What shapes a nanobody's fit to an OmpW family protein

The target is an OmpW family protein from Pseudomonadota: MAQDRVGIKQGDVLLRVRTIAVVPTGRNGPILPALPTESVDVGHSVVPEIDLTYMATNHIGFELIAATSRHEIATVGPGTKNVGNIITTWVLPPTLTAQYHFNPKAKVRPYVGAGVNLTVFWNAFSTRALEAVAGRTPVQLPTSVGWALQAGTDIDISKKFFVNIDVKYLDVGTRARLFSAGLGLQRVQVDVNPVVVGVGLGVRL

The starting binder is a nanobody, numbered sequentially along its chain: DVQLQASGGGSVQAGGSLRLSCVASQNISDYKLVGWYRQVPGSQRERVALILVDYINYAGSVEGRFTISRDNAKNSIYLQMNNLKPEDSAVYYCRAVRYGGYWGQGTQVTVSS

Structure prediction before any mutation:
């Protein structure tokens, strides 16, 4: 068990729970082929996140990150401005980063990281608002694979616990397929590309 | 459910014009997505034109020659077909969509050379 010590060392396992804001920043494509002047906008979400970091050296760690967030997707454009939210989906982007921790023996330990995410879109469905206008519209959001960038810091507050601040950028994009009864198959490129800002509490295991 | 009755089909020579009409049994203004489709025997129905609220879309093969319109006061949807070509020959169907989609009976358009 970890006792009275400051910092981190090779072999340590860190468990963090964060509150994160998931803020999409991507530019989305047109709804093709039927609605080329119309696009979509992905709403933000605030959810919990859990992660586990293994320190492979005194400086280098590997972090596995899990969170899922619910996002509403609205139409934008002159023809559809009054339709509102058309899709609801849950987004699950498990992310693995490699991190360099600059001051492993210090109370304040900034880090930077890079890695990959695998983003699954689950429980995706059309809203009643869309179906009232365009009929029943099953939705498919294919899995995304992308890169991730990360920066953050851990700050010790006791012998076992620390506070964390973390910022990530995730490369997340999918070509949505809308199987509209009224419009036929429609496709729209959804580039979520969120900035993820978090604060949390961690424990040294 | 809405019932749709399409009319206005017939035979014309290439370069001619026809106007298709589709009359709804109930208030068509409640149907934000309306359109015209066509089908040649042995093929799937293909979109010719649609109106989604204020947005209008045409198939590339008919753009500039066909005009879709609606008249909510008359509960009607129209397709003005100009400069008709033999490849426009098909059974034409109107459609109205709200939660579910409803089809009219087809009207035959035949364009001779």
């Amino acid at each position: 068990m970890a006792q009275d010590r400051v910092g981190i060392k090779q072999g340590d396992v860190l468990l963090r729970v964060r509150t994160i804001a998931v803020v999409p920043t991507g530019r989305n494509g047109p709804i093709l082929p039927a609605l080329p002047t119309e696009s979509v906008d992905v709403g933000h979400s605030v959810v919990p996140e859990i992660d586990l970091t293994y320190m492979a050296t005194n400086h280098i760690g590997f972090e596995l990150i899990a969170a899922t967030s619910r996002h509403e997707i609205a139409t934008v454009g002159p023809g559809t401005k009054n339709v509102g939210n058309i899709i609801t989906t849950w987004v699950l982007p498990p992310t693995l980063t490699a991190q360099y921790h600059f001051n492993p023996k210090a109370k304040v330990r900034p880090y930077v990281g890079a890695g990959v995410n695998l983003t699954v879109f689950w429980n995706a469905f059309s809203t009643r608002a869309l179906e009232a206008v365009a009929g029943r519209t099953p939705v498919q959001l294919p899995t995304s694979v992308g890169w991730a960038l990360q920066a953050g810091t851990d700050i010790d507050i006791s012998k076992k616990f620390f506070v964390n601040i973390d910022v990530k950028y995730l490369d997340v994009g999918t070509r949505a397929r809308l199987f509209s009864a009224g419009l036929g198959l429609q496709r729209v490129q959804v580039d979520v590309n969120p900035v993820v800002v978090g604060v949390g509490l961690g424990v040294r295991l | 459910d809405v019932q749709l009755q399409a009319s206005g089909g017939g035979s014309v020579q290439a370069g001619g014009s026809l106007r298709l009409s589709c009359v709804a049994s109930q208030n068509i203004s409640d149907y934000k997505l309306v359109g015209w489709y066509r089908q040649v025997p042995g093929s799937q129905r293909e979109r010719v034109a649609l109106i989604l609220v204020d947005y209008i879309n045409y198939a590339g093969s008919v753009e500039g020659r066909f005009t879709i319109s609606r008249d909510n006061a008359k509960n009607s949807i129209y397709l003005q077909m100009n400069n008709l070509k033999p490849e426009d020959s098909a059974v034409y169907y109107c459609r109205a969509v709200r939660y579910g989609g409803y089809w009219g009976q087809g009207t035959q358009v035949t364009v001779s050379s």

All structures and binding effects here are computed rather than measured, and would need experiments to confirm them.

Is the Leu50Met/Gly101Leu mutant predicted to bind the target worse than the starting design?

Result: No, far better. In the binder's CDR2 loop, Met50 keeps the old leucine's contact with target Leu183. In CDR3, Gly101 had no steady partner, whereas Leu101 rests against target Ala181. Binder Leu52 also reaches target Leu183, while Arg95 loses its hydrogen bond to the target's Ala181 backbone and Val97 leaves target Gly182. Extra nonpolar contact may explain the gain, but neither mutation can be credited alone. This mutant becomes the working design.

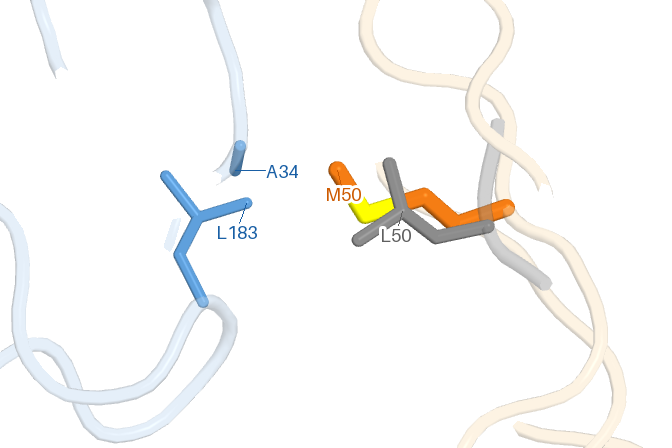
Leu50Met near target Ala34 and Leu183, with the old side chain gray, the new one orange and target residues blue. Throughout, dashed lines are the polar contacts of just the one model drawn; a bond that most other predictions lack is treated as absent in the text.

True or false: the Val97Thr mutant is predicted to bind less tightly than the working design.

Result: False; binding is roughly equal. Threonine has nearly the shape of valine and keeps this CDR3 position against target Ala134, while binder Asp54 picks up a contact with target Gly79. The site seems to tolerate a hydroxyl without rewarding it, so Val97 stays.

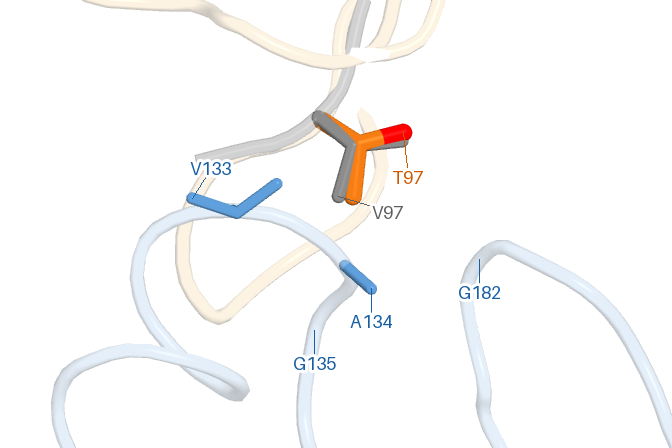
Val97Thr beside target Val133, Ala134, Gly135 and Gly182.

Does Tyr55Arg/Tyr99Trp affect predicted binding?

Result: It seems to: binding weakens greatly. Binder Tyr55, in CDR2, had hydrogen-bonded to the backbone of target Ala34 and touched Ala34, Leu35, Pro36 and Gly79. Tyr99, in CDR3, had lain against the target's helical Arg128, Glu131 and Ala132, with a backbone hydrogen bond to Glu131. The mutant cannot be placed reliably on the target. Either substitution could be responsible, and both tyrosines are kept.

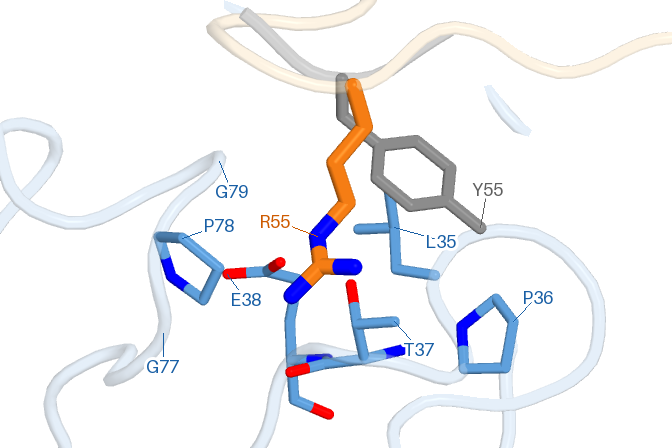
Tyr55Arg, laid onto the earlier design's pose, near target Leu35, Pro36, Thr37 and Gly79.

Where does the Leu52Val mutant stand relative to the working design in predicted binding?

Result: Ahead of it. The shorter CDR2 side chain still touches target Leu35 and Leu183 but gives up Val133, which binder Val53 now meets instead. Binder Asp54 gains contact with target Gly79, including a hydrogen bond between their backbones. Trimming the side chain probably lets the loop settle more closely. Val52 joins the working design.

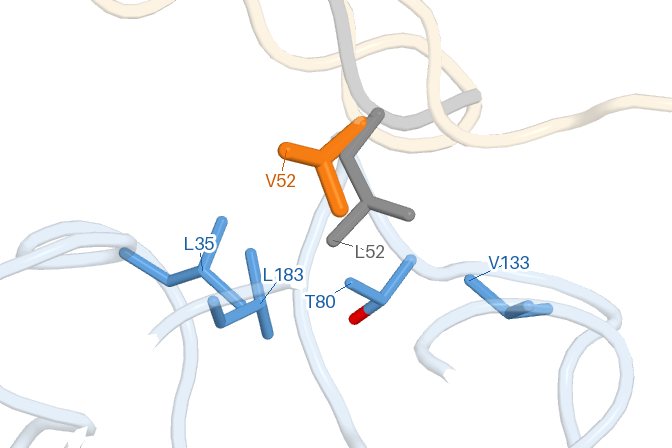
Leu52Val among target Leu35, Thr80, Val133 and Leu183.

Is the Asn57Arg/Tyr99Pro mutant expected to bind worse?

Result: Yes, much worse. Binder Asn57, in CDR2, had hydrogen-bonded to the backbone of target Ala34, and Tyr99 had covered the target helix. No dependable binding position emerges for the mutant. Arginine is much longer than asparagine, and proline lacks both an aromatic ring and a backbone NH, so either could do harm. Neither is carried forward.

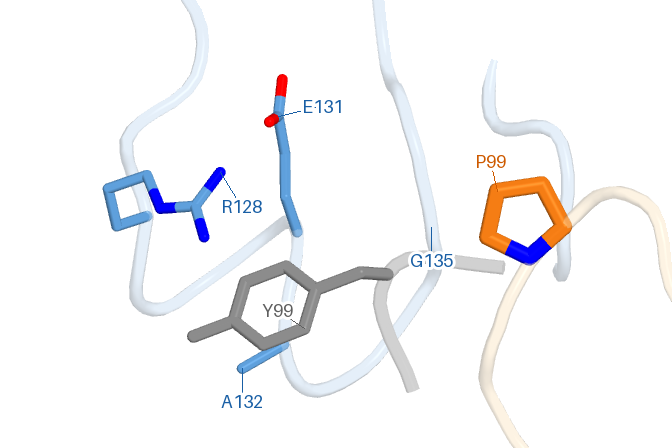
Tyr99Pro, laid onto the earlier design's pose, by target Arg128, Glu131, Ala132 and Gly135.

True or false: the Tyr99Ile mutant is modelled to bind less tightly than the working design.

Result: True, far less tightly. With the tyrosine that met target Arg128, Glu131 and Ala132 replaced, the whole complex becomes uncertain. Being hydrophobic is evidently not enough here. A flat ring probably lies along the helix in a way that branched isoleucine cannot, and Tyr99 is retained.

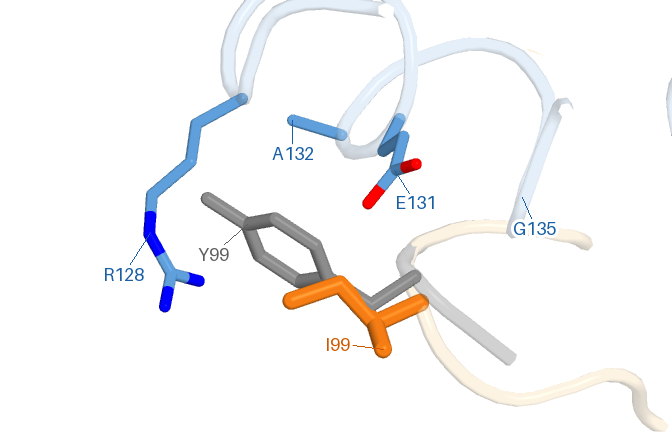
Tyr99Ile beside target Arg128, Glu131, Ala132 and Gly135.

Does Val97Pro change how well the binder is predicted to bind?

Result: It seems to: binding falls sharply. Binder Val97 had touched target Ala134 and Gly182, but the proline mutant finds no convincing fit. Proline restricts the backbone and may distort the stretch of CDR3 that presents Tyr99. The mutation is dropped.

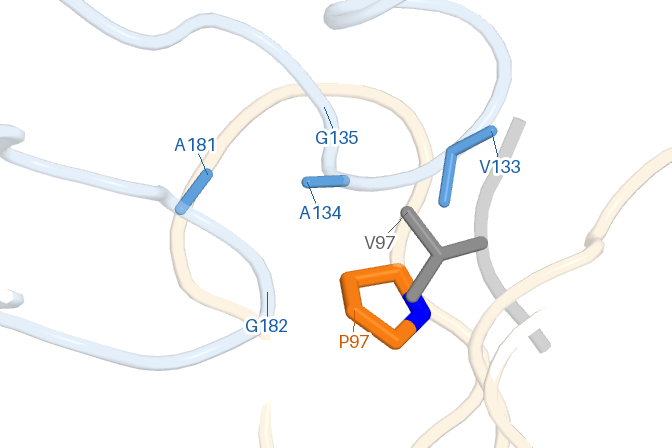
Val97Pro near target Val133, Ala134, Gly135, Ala181 and Gly182.

How does the Leu33Ile mutant compare with the working design in computed binding?

Result: Far behind it. This CDR1 residue keeps its contacts with target Ala134 and Leu183 but trades Gly182 for Val133. Binder Arg98 gains a backbone hydrogen bond with target Gly135, yet Val53 leaves target Val133, and Asp54 loses its contact and backbone bond with target Gly79. Moving the side chain's branch point appears to shift the binder at the expense of CDR2. Leu33 stays.

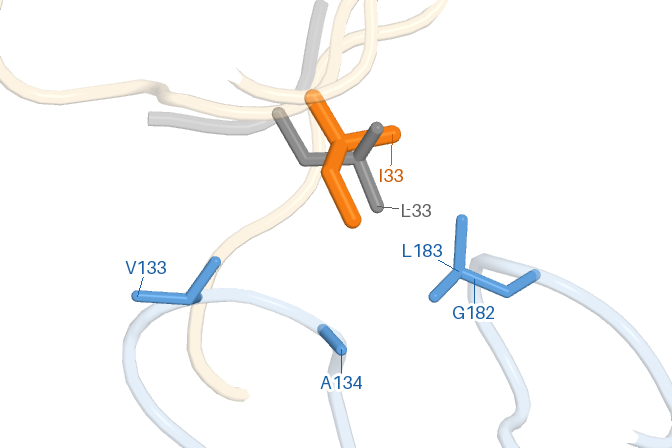
Leu33Ile among target Val133, Ala134, Gly182 and Leu183.

Is the Tyr99Asp mutant predicted to bind worse?

Result: Yes, far worse. Where the tyrosine sat firmly on the helix, aspartate only grazes target Glu131, Ala132, Gly135 and Arg136. It offers little surface and brings a negative charge near Glu131. Since neutral isoleucine also fares badly, the missing ring is the likelier common cause. The working design is unchanged.

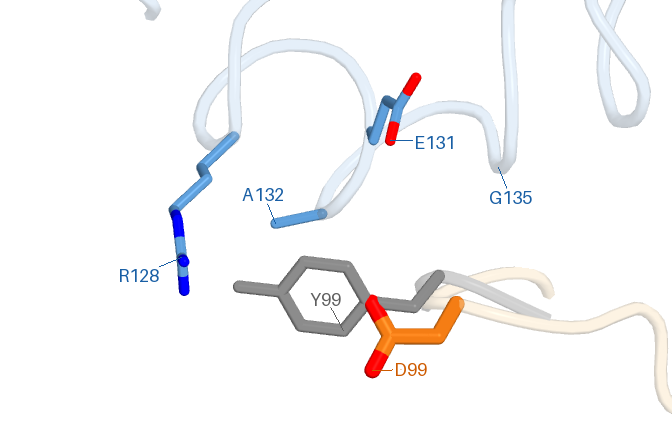
Tyr99Asp beside target Arg128, Glu131, Ala132 and Gly135.

True or false: the Val53Arg/Leu101Trp mutant is expected to bind less tightly than the working design.

Result: True, and by a wide margin. Binder Val53 had touched target Val133, and Leu101 had touched target Ala181. With larger residues at both sites, the binder has no trustworthy placement. Crowding at either site, or a charge against nonpolar Val133, could explain this, but the pair leaves the cause open. Both mutations are set aside.

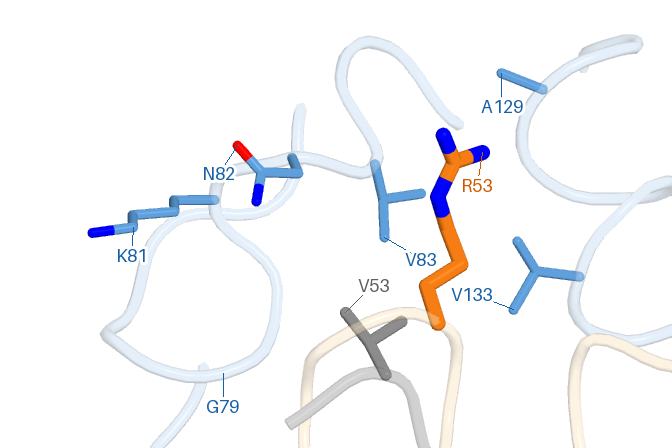
Val53Arg near target Gly79, Lys81, Val83 and Val133.

Does Asp54Phe have an effect on predicted binding?

Result: It seems to: binding improves. This CDR2 position keeps its contact and backbone hydrogen bond with target Gly79, and the new ring also reaches target Lys81. Binder Val53 gains a contact with target Thr80. Although aspartate might seem the natural neighbor for a lysine, lysine's long hydrocarbon stem can support an aromatic ring, which may be the advantage here. Phe54 enters the working design.

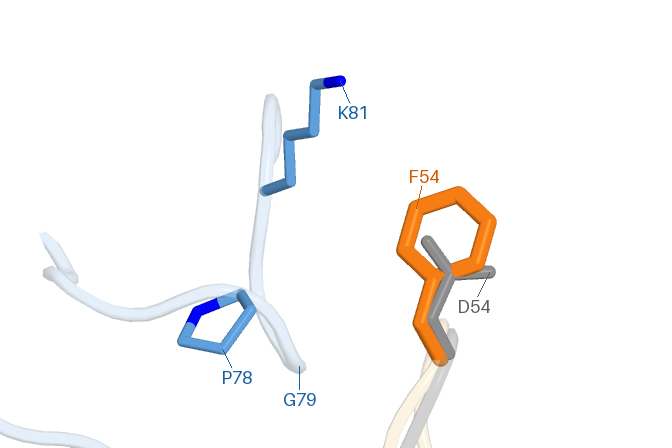
Asp54Phe beside target Pro78, Gly79 and Lys81.

Where does the Asn57Lys mutant stand against the working design in modelled binding?

Result: Well behind it. Asparagine's short amide had hydrogen-bonded to the backbone of target Ala34, and with lysine the binder's position is unresolved. A long, charged side chain probably cannot reproduce that close bond, which would also fit the earlier mutant containing Arg57. Asn57 remains.

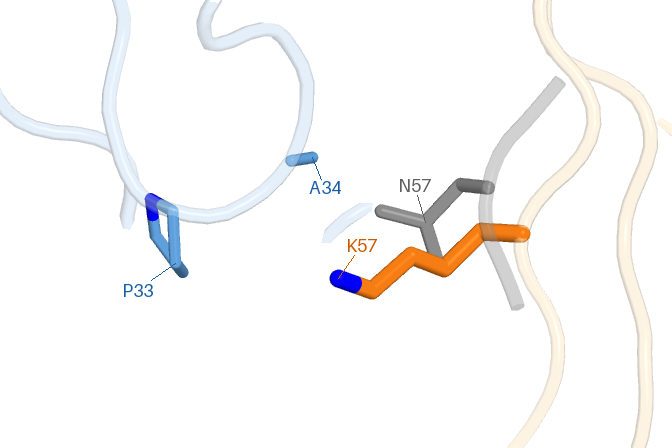
Asn57Lys next to target Pro33 and Ala34.

Is the Val97Leu mutant expected to bind worse?

Result: Yes, much worse. Valine had fitted against target Ala134, but one extra carbon leaves no reliable model of the complex. As threonine is tolerated and proline is not, this position seems to need a compact side chain that branches next to the backbone. Val97 is kept.

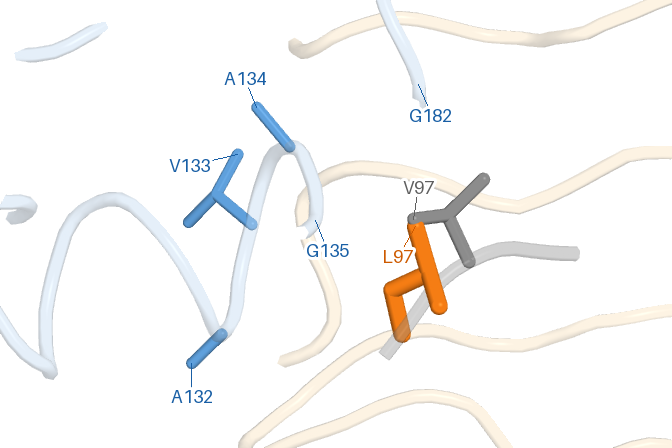
Val97Leu among target Ala132, Val133, Ala134, Gly135 and Gly182.

True or false: the Arg95Phe mutant is predicted to bind less tightly than the working design.

Result: True, far less tightly. In the working design, Arg95 of CDR3 lies against target Gly182 and hydrogen-bonds to its backbone. Phenylalanine cannot make that bond and only brushes Gly182, and binder Leu101 also loses contact with target Ala181. Arginine probably helps hold CDR3 to this target loop, and it stays.

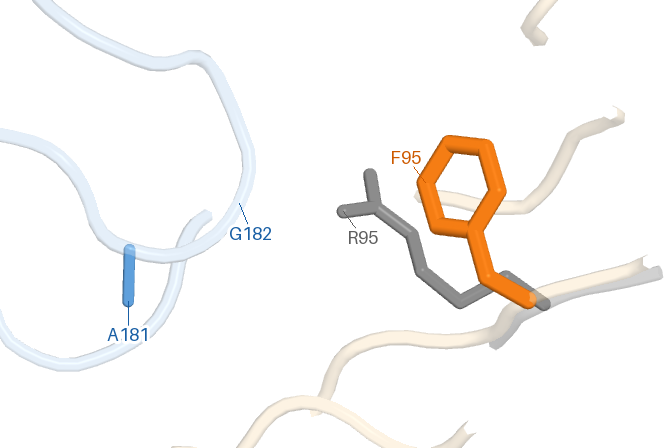
Arg95Phe beside target Ala181 and Gly182.

Does Val52Tyr alter predicted binding?

Result: It seems to: binding weakens severely. Binder Val52 had nestled against target Leu35 and Leu183, whereas the tyrosine mutant has no credible docked position. With valine ahead of leucine and tyrosine far behind, space here looks tight. The working design keeps Val52.

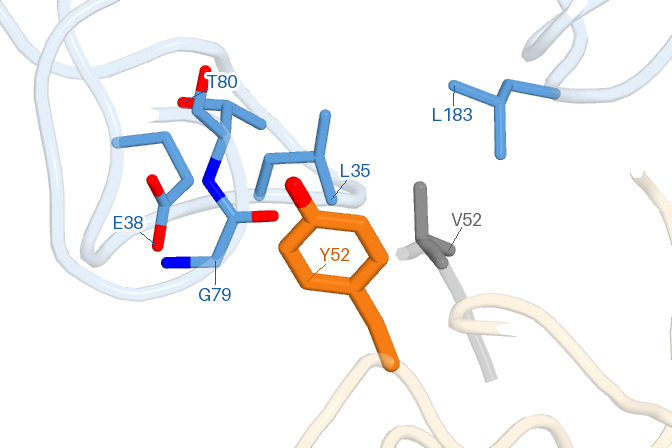
Val52Tyr among target Leu35, Glu38, Gly79, Thr80 and Leu183.

How does the Val97Ser/Tyr99Glu mutant compare with the working design in predicted binding?

Result: Far behind it. The mutations remove the valine against target Ala134 and the ring against target Arg128, Glu131 and Ala132, and the binder can no longer be placed with confidence. Losing Tyr99 could be enough, judging by the single mutants there, so serine's own effect is unknown. Neither mutation is adopted.

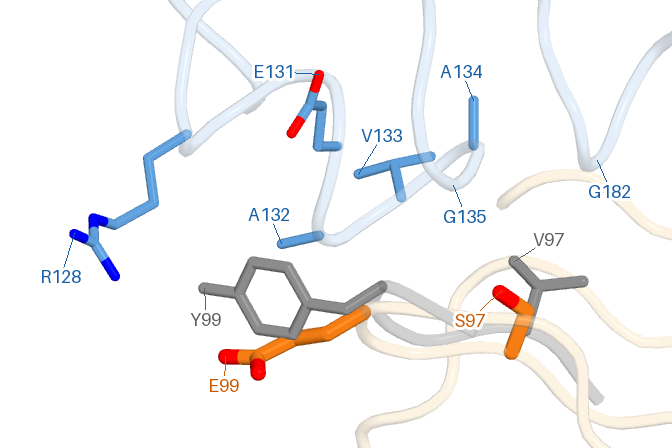
Val97Ser/Tyr99Glu near target Arg128, Glu131, Ala132, Ala134 and Gly182.

The best design overall carries Leu50Met/Leu52Val/Asp54Phe/Gly101Leu and is predicted to bind far better than the start, with a confidently modelled interface: DVQLQASGGGSVQAGGSLRLSCVASQNISDYKLVGWYRQVPGSQRERVAMIVVFYINYAGSVEGRFTISRDNAKNSIYLQMNNLKPEDSAVYYCRAVRYGLYWGQGTQVTVSS

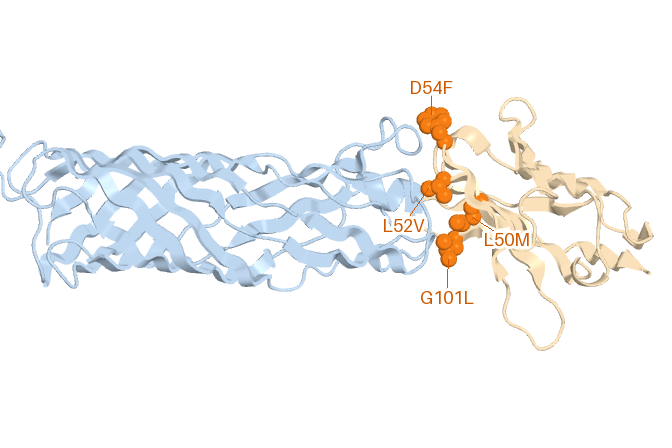
The final complex, with the target pale blue, the binder pale orange and the side chains that differ from the start as orange spheres.

The predictions favor a binder that covers the target helix from Arg128 to Ala134 and fits closely against the neighboring loops. On the helix, that means Tyr99 along target Arg128, Glu131 and Ala132, valine or threonine at binder position 97 against target Ala134, and Leu33 bridging target Ala134, Gly182 and Leu183. In CDR2, they favor a small hydrophobic Val52 against target Leu35 and Leu183, and an aromatic Phe54 by target Gly79 and Lys81. Binder Val53, Tyr55 and Leu101 add further contacts, though none is tested alone, and Met50 is favored only as a pair with Leu101.

Hydrogen bonds to the target's backbone also appear to matter, from binder Asn57 to Ala34 and from Arg95 to Gly182. The changes predicted to cost most include replacing either of those polar residues, removing the ring at 99, adding bulk at 52 or 97, putting proline at 97, and even swapping Leu33 for isoleucine.